Target, the tail protein from Gallibacterium (possibly a single domain of it): MTKVKTDNQKTVTLTTKIKRGENTITDIVINKPNVFALKGLKLVDVLNVDVDAITKLLPRVTSPALTEMEIKSLDIVDFTELATSVITFFIKPDQLETA

Starting minibinder: SDSVVDALEKLLSKNASGEDAKFLRKEIKKSEISETFVAFLFSLFKKSKDLKKAIKELRKLYATSVIAQAIARGDGDSDAFKRAKRLLKEAQ

Folding the sequences together gives this model.
């Protein structure tokens, strides 16, 4: 049981590390968004991958919490993986599976 | 606008496999992907260390977005939804 929990959390390993002083951030835990995480945002903008909406949502749902500046500086592979992981929380697992 | 979409298509043509570039070109032209998102992608593609991987991840994101939007609208049986599920399986 060494896997990160998948029901309410996903872990993303960055391809480009983030430095904060002496610390290096490599693994980001994404928490399932609740209603408060969406405050001031429209769900339709999040699901349509609006850049401003995703950039404002990710700080509210990441551990460690990323800043908007860090998100804007991400490699596109890392940004895309974070966005996909967040949006997937709005899809039930059985809706991805055929019977 | 068309000019941003054209610039992205040229960048993809120079830097990606024909199949991946063709997919993104078709989906960008057919979908309601915002011009702001396209312009942001263009700027990030110019900086990416691995464009082939970036394009693969963008296919996953696009497919995931279409699936999530269809579910939110209650359109879980649309042709777009079924195609996006297939594309997501193929991108994994």
């Amino acid at each position: 049981m060494t896997k990160v929990k998948t029901d309410n959390q996903k872990t993303v390993t960055l391809t480009t590390k983030i430095k904060r002083g002496e610390n290096t951030i490599t693994d980001i835990v994404i928490n399932k968004p609740n209603v408060f995480a969406l405050k001031g945002l429209k769900l339709v903008d999040v699901l349509n991958v609006d850049v401003d909406a995703i950039t404002k949502l990710l700080p509210r749902v990441t551990s460690p919490a990323l800043t908007e500046m860090e998100i804007k500086s991400l490699d596109i592979v890392d940004f895309t993986e974070l966005a996909t992981s967040v949006i997937t929380f709005f899809i039930k697992p059985d809706q991805l599976e055929t019977a | 606008s068309d000019s941003v979409v054209d610039a992205l298509e040229k960048l993809l043509s120079k830097n990606a496999s024909g199949e991946d570039a063709k997919f993104l070109r078709k989906e960008i032209k057919k979908s309601e992907i915002s011009e702001t998102f396209v312009a942001f992608l263009f700027s990030l593609f110019k900086k990416s260390k691995d464009l082939k991987k970036a394009i693969k991840e963008l296919r996953k994101l696009y497919a995931t977005s279409v699936i999530a939007q269809a579910i939110a609208r209650g359109d879980g049986d649309s042709d777009a939804f079924k195609r996006a599920k297939r594309l997501l399986k193929e991108a994994q």

All structures here were modeled rather than measured, so every effect on binding is a prediction.

## Design 1: Lys85 to Leu

Lys85, in the binder's fifth helix, hydrogen-bonded to the backbone of target Gln95 and lay against Leu96. With Leu in its place, predicted binding was essentially unchanged, and the parent was kept. Leu lost the hydrogen bond but contacted target Leu96 and Ala99, while binder Leu58 reached target Ile76. The added nonpolar contact may have offset the lost bond.

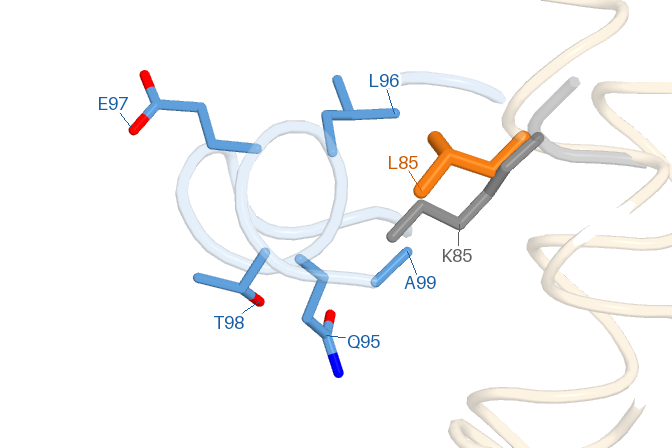
Binder Lys85 to Leu near target Gln95, Leu96 and Ala99, with the old side chain gray, the new one orange and target residues blue. Dashes in these pictures mark polar contacts in a single prediction; the text goes by what most predictions agree on, which may be fewer bonds.

## Design 2: Lys53 to Val

Lys53, in the binder's fourth helix, rested on target Val77. The calculation had no clear preference between Lys and Val, so Lys stayed. Val made the same contact, and binder Lys85 picked up target Ala99. The contact probably needed only a stretch of hydrocarbon, which either side chain could supply.

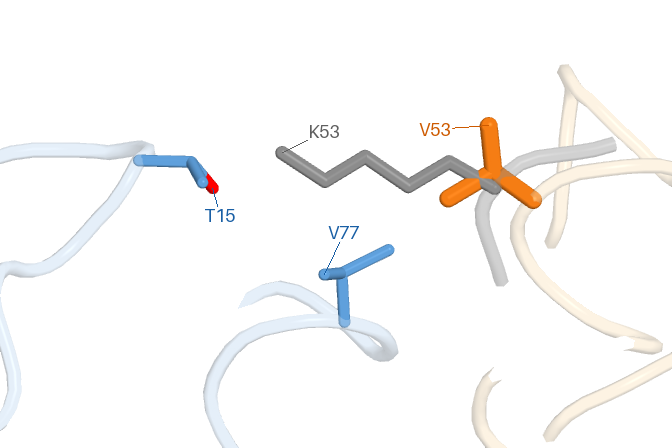
Binder Lys53 to Val, shown with target Thr15 and Val77.

## Design 3: Gln69 to Thr

Farther along the fourth helix, Gln69 lay against target Leu47 and Asn48. Substituting Thr left predicted binding about level, and the parent stood. Thr traded that packing for a hydrogen bond to Asn48, and binder Lys49 formed another with target Thr16. The gains and losses apparently canceled.

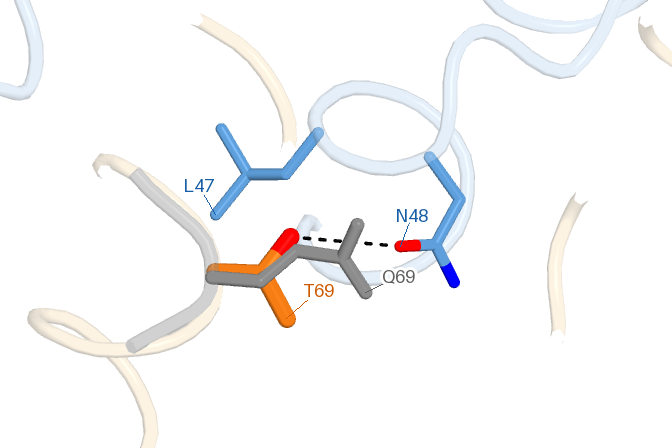
Binder Gln69 to Thr beside target Leu47 and Asn48.

## Design 4: Ala68 to Val

The methyl group of Ala68, also in the fourth helix, met target Leu47 and Ile91. Val was disfavored by the calculation and was dropped. The complex could not be modeled with confidence, so there were no reliable new contacts to inspect. A branched side chain may have been too bulky where the helix came this close to the target.

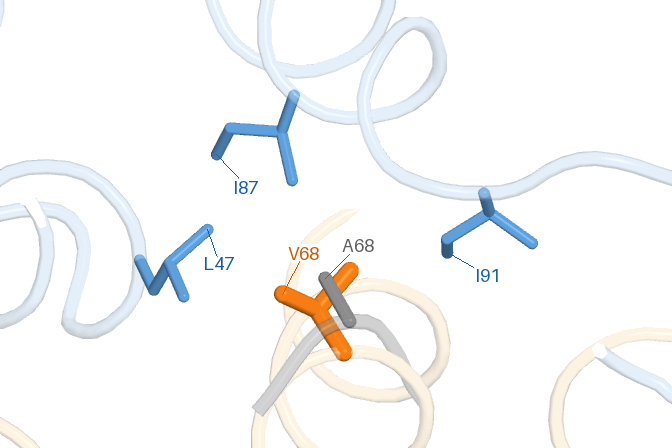
Binder Ala68 to Val among target Leu47, Ile87 and Ile91.

## Design 5: Leu88 to Arg

Leu88, in the binder's fifth helix, only grazed target Leu96. Arg improved predicted binding, and this design became the parent. The new side chain settled against Leu96. Binder Lys60 also gained contact with target Thr84, and binder Lys85 hydrogen-bonded to the backbone of target Glu97. Arg formed no salt bridge with the target, so its longer reach is a likelier explanation than a specific charge pair.

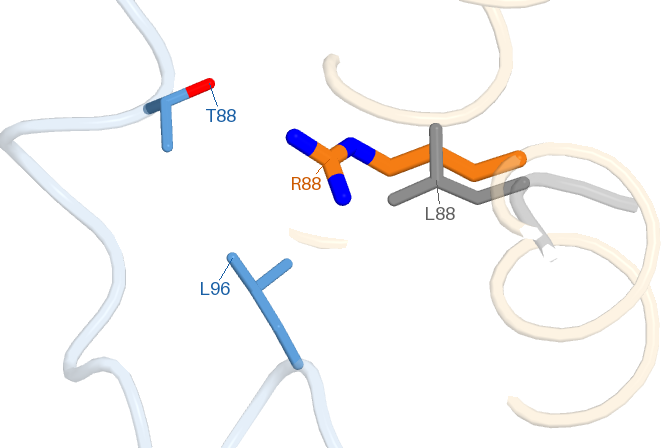
Binder Leu88 to Arg, shown with target Thr88 and Leu96.

## Design 6: Leu58 to Met

Leu58, in the fourth helix, made marginal contact with target Thr80. Predicted binding was much the same with Met, which was not adopted. Met likewise only brushed Thr80, suggesting that one nonpolar side chain had replaced another of similar size without offering the target anything new.

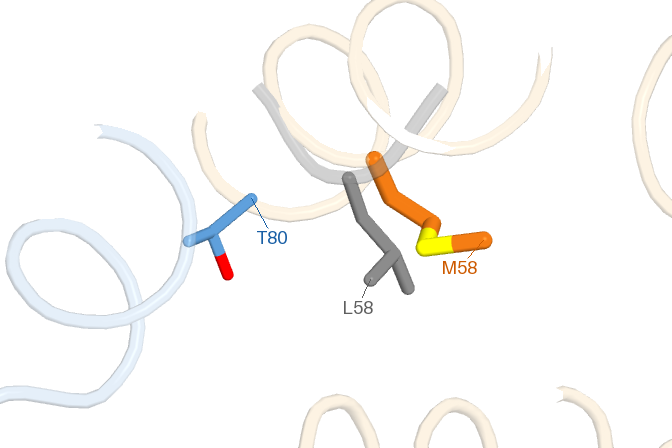
Binder Leu58 to Met near target Thr80.

## Design 7: Phe81 to Trp

Phe81, in the fifth helix, scarcely reached target Gln95. Trp reduced predicted binding, and Phe was retained. The larger ring did engage Gln95 and Ala99, but binder Lys85 lost its hydrogen bond to the backbone of target Glu97, and binder Phe37 lost contact with target Val51. Accommodating the ring may have disturbed the fit by more than its own contacts were worth.

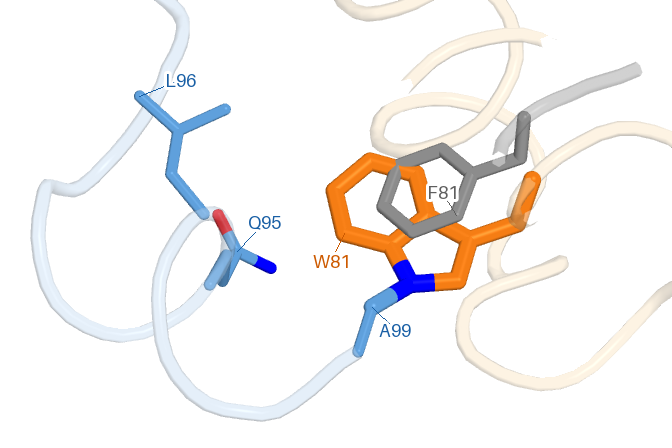
Binder Phe81 to Trp beside target Gln95, Leu96 and Ala99.

## Design 8: Ala54 to Phe

Ala54, in the fourth helix, lightly touched target Ile76 and Val77. The calculation disfavored Phe, leaving the parent in place. The ring lay against Ile76, but binder Phe45 lost its own contact with that residue. The substitution seemed to crowd an occupied patch instead of covering new surface.

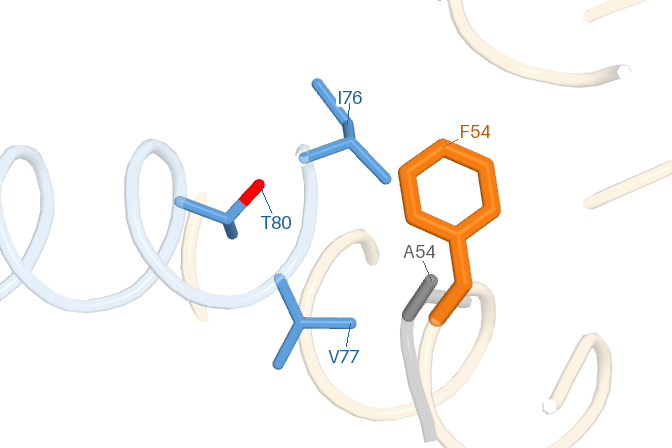
Binder Ala54 to Phe near target Ile76, Val77 and Thr80.

## Design 9: Ala68 to Gly

Ala68 still sat between target Leu47 and Ile91. When it was changed to Gly, predicted binding was reduced, and the substitution was set aside. Gly made only faint contact with either residue. Losing the methyl group, along with Ala's stronger tendency to form a helix, plausibly mattered in this parent.

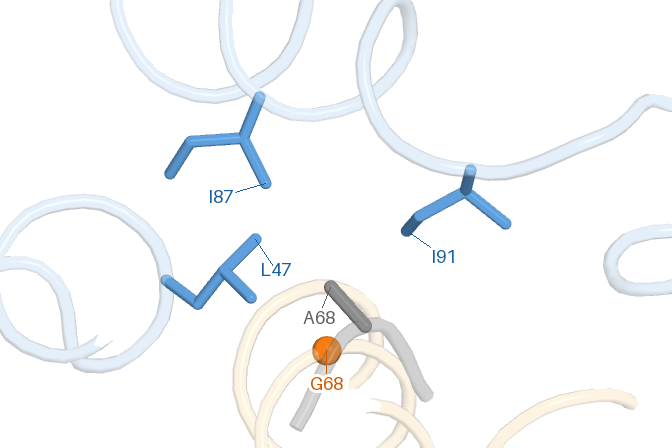
Binder Ala68 to Gly, shown with target Leu47, Ile87 and Ile91.

## Design 10: Phe37 to Ser

Phe37, in the binder's third helix, covered target Val49 and Val51. Ser was favored by the calculation and was carried forward with Arg88. It kept contact with Val51 and hydrogen-bonded to both Asp50 and the Val51 backbone. Binder Leu44 gained target Phe79, while binder Leu41 and Phe45 left target Ile76. A small hydroxyl probably suited the polar groups among these valines, and removing the ring may have let the helix reseat.

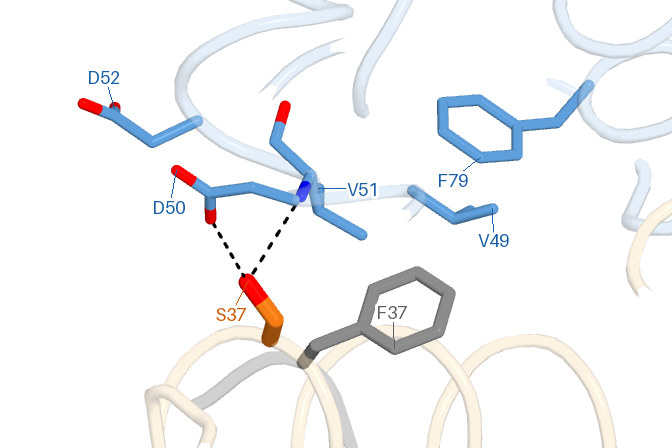
Binder Phe37 to Ser near target Val49, Asp50, Val51 and Phe79.

## Design 11: Ala68 to Gly with Ser37 present

Gly was tried again in place of Ala68, which contacted target Leu47 and Ile91 in the new parent too. This time predicted binding was about unchanged, and Ala stayed. Gly again barely met those residues. Binder Ile71 lost target Ile91, but binder Ile33 gained target Val49, which may have compensated. The value of the methyl group appeared to depend on the surrounding interface.

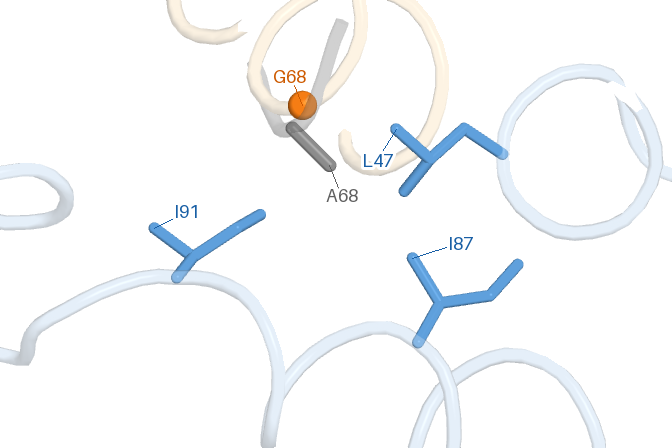
Binder Ala68 to Gly among target Leu47, Ile87 and Ile91.

## Design 12: Thr64 to Val

Thr64, in the fourth helix, rested on target Thr84 and Ile87. Predicted binding was reduced with Val, so Thr remained. Val has nearly the same shape and kept both contacts, though binder Tyr62 lost target Val49 and binder Lys85 lost target Thr98. The local contacts did not explain the result. The hydroxyl may have helped, but no hydrogen bond to the target supported that idea.

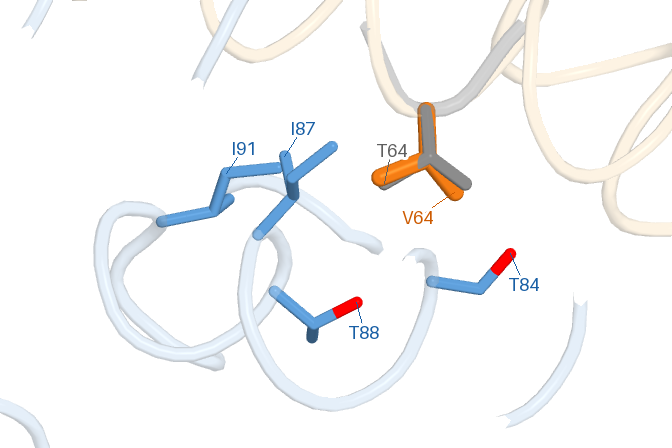
Binder Thr64 to Val beside target Thr84, Ile87, Thr88 and Ile91.

## Design 13: Leu44 to Asn

Leu44, in the third helix, lay against target Ile76 and Phe79. Asn was neither favored nor disfavored by the calculation and was not taken up. It kept Ile76 but lost Phe79, and binder Gln69 lost a hydrogen bond to target Asn48. Why these losses cost so little was unclear, though a side chain close to Leu in size may have preserved the overall fit.

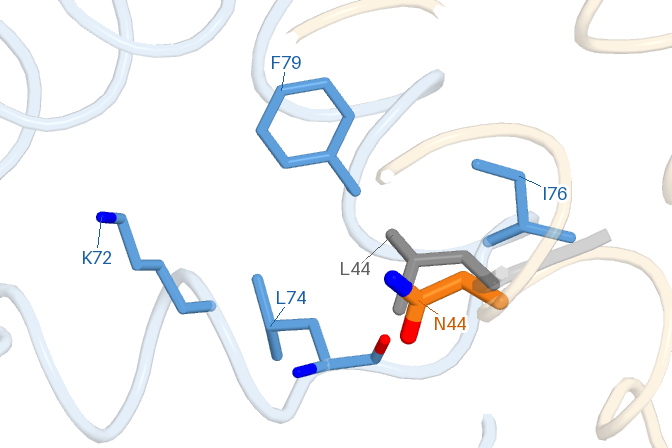
Binder Leu44 to Asn near target Lys72, Leu74, Ile76 and Phe79.

## Design 14: Ser48 to Leu

Ser48, in the loop between the binder's third and fourth helices, just reached target Ile76. Leu greatly reduced predicted binding and was discarded. Modeling gave no trustworthy placement of the binder, so the cause remained uncertain. The loop may have needed a small or polar residue to hold its shape, or Leu may have lacked room beside Ile76.

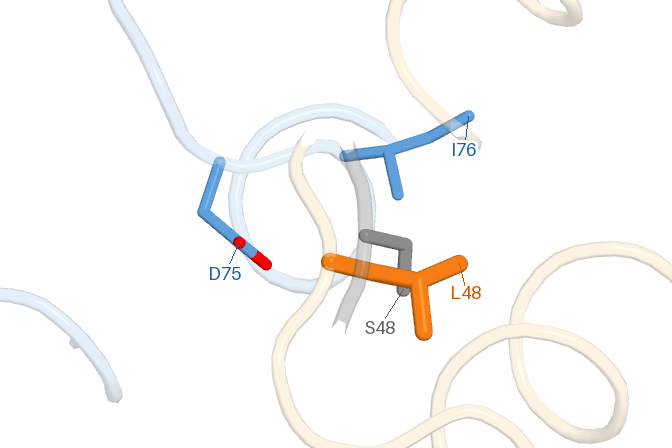
Binder Ser48 to Leu, shown with target Asp75 and Ile76.

## Design 15: Ser65 to Ala

Ser65, in the fourth helix, hydrogen-bonded to the backbone of target Leu47. With Ala, predicted binding improved, and the substitution joined Ser37 and Arg88 in the parent. Ala lightly touched target Leu47, Val49 and Ile87. Binder Gln69 took over the bond to the Leu47 backbone while giving up its packing against Asn48. A helix-favoring methyl group likely suited these nonpolar neighbors, with the target backbone still finding a partner.

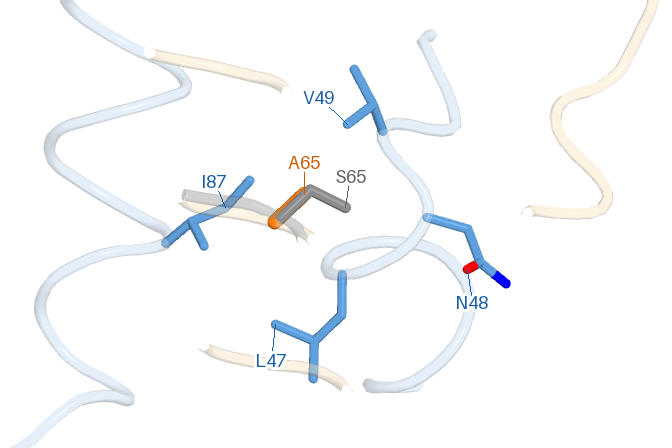
Binder Ser65 to Ala among target Leu47, Asn48, Val49 and Ile87.

## Design 16: Ile33 to Met

Ile33, in a binder loop ahead of the third helix, skimmed target Asn48 and Val49. The calculation strongly disfavored Met, and Ile was kept. Met brushed only Val49. Binder Phe45 regained target Ile76, but binder Leu58 lost target Ile76 and Thr80, and binder Lys85 lost target Thr98. The small local change did not account for so large an effect, and the distant ones hinted that Ile helped position the binder's helices.

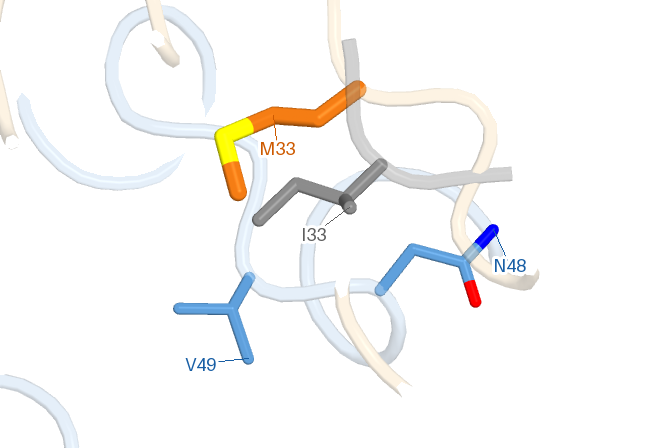
Binder Ile33 to Met beside target Asn48 and Val49.

## Design 17: Leu44 to Tyr

Leu44 of the third helix still contacted target Ile76 and Phe79. Predicted binding was sharply reduced by Tyr, and the parent was retained. The ring only grazed target Lys72 and Ile76, and binder Phe40 lost both Lys72 and Phe79. Binder Ser37 gained a hydrogen bond to the target Val49 backbone, and binder Leu41 regained Ile76, but these evidently did not compensate. Since Asn had been tolerated, bulk was a likelier problem than polarity.

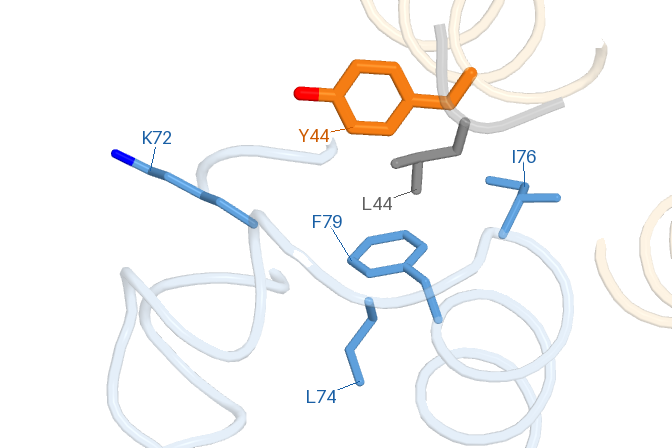
Binder Leu44 to Tyr near target Lys72, Leu74, Ile76 and Phe79.

## Design 18: Glu57 to Arg

Glu57, in the fourth helix, made slight contact with target Val77 and Thr80. Arg was disfavored by the calculation and was not kept. It formed a salt bridge with target Glu81, but binder Leu41 lost target Phe79, and binder Leu58 lost target Ile76 and Thr80. The charge pair probably could not repay that lost packing.

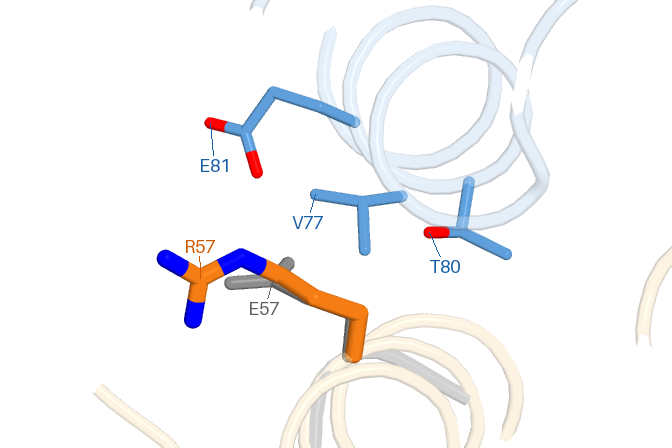
Binder Glu57 to Arg, shown with target Val77, Thr80 and Glu81.

## The resulting binder

Design 15 was the best overall, combining Leu88 to Arg, Phe37 to Ser and Ser65 to Ala. Its predicted binding was greatly improved over the start, and its interface was modeled with confidence.

Final sequence: SDSVVDALEKLLSKNASGEDAKFLRKEIKKSEISETSVAFLFSLFKKSKDLKKAIKELRKLYATAVIAQAIARGDGDSDAFKRAKRLRKEAQ

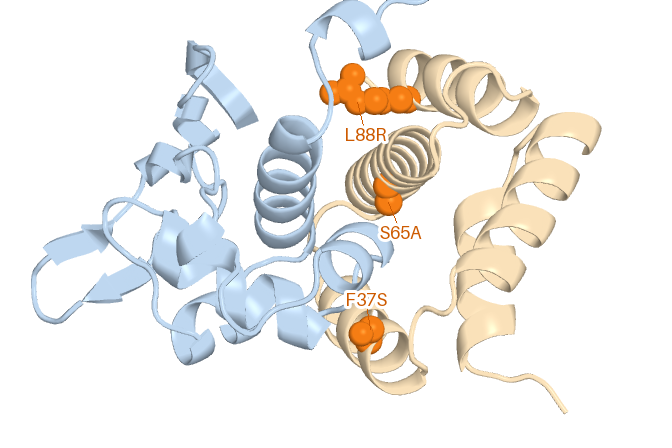
The whole final complex, with the target pale blue, the binder pale orange and the side chains that differ from the start as orange spheres.

## What the predictions favored

The predictions favored a largely nonpolar interface with hydrogen bonds to the target backbone. Binder Phe40, Leu41, Leu44 and Leu58 together covered target Val51, Ile76 and Phe79. Along the fourth helix, binder Leu61, Thr64, Ile67, Ala68 and Ile71 met a surface that included target Leu47, Val49, Ala83, Thr84, Ile87 and Ile91. Several of these binder residues were never varied, so their importance rests on modeled contacts alone.

Binder Ser37, Gln69 and Lys85 bonded to the target backbone at Val51, Leu47, and Gln95 and Glu97, respectively, although substitutions at 69 and 85 were tolerated in the starting design. The calculation preferred a small hydroxyl at binder position 37, Ala at 65, and the long side chain of Arg at 88, against target Leu96. It also favored keeping Thr at 64, Ile at 33 and Ala at 68, where Gly was at best neutral.

The predictions argued most consistently against added bulk, as with Tyr44, Leu48, Phe54, Val68 and Trp81 in the binder. A new contact, even a salt bridge, was not favored when it came at the expense of existing packing.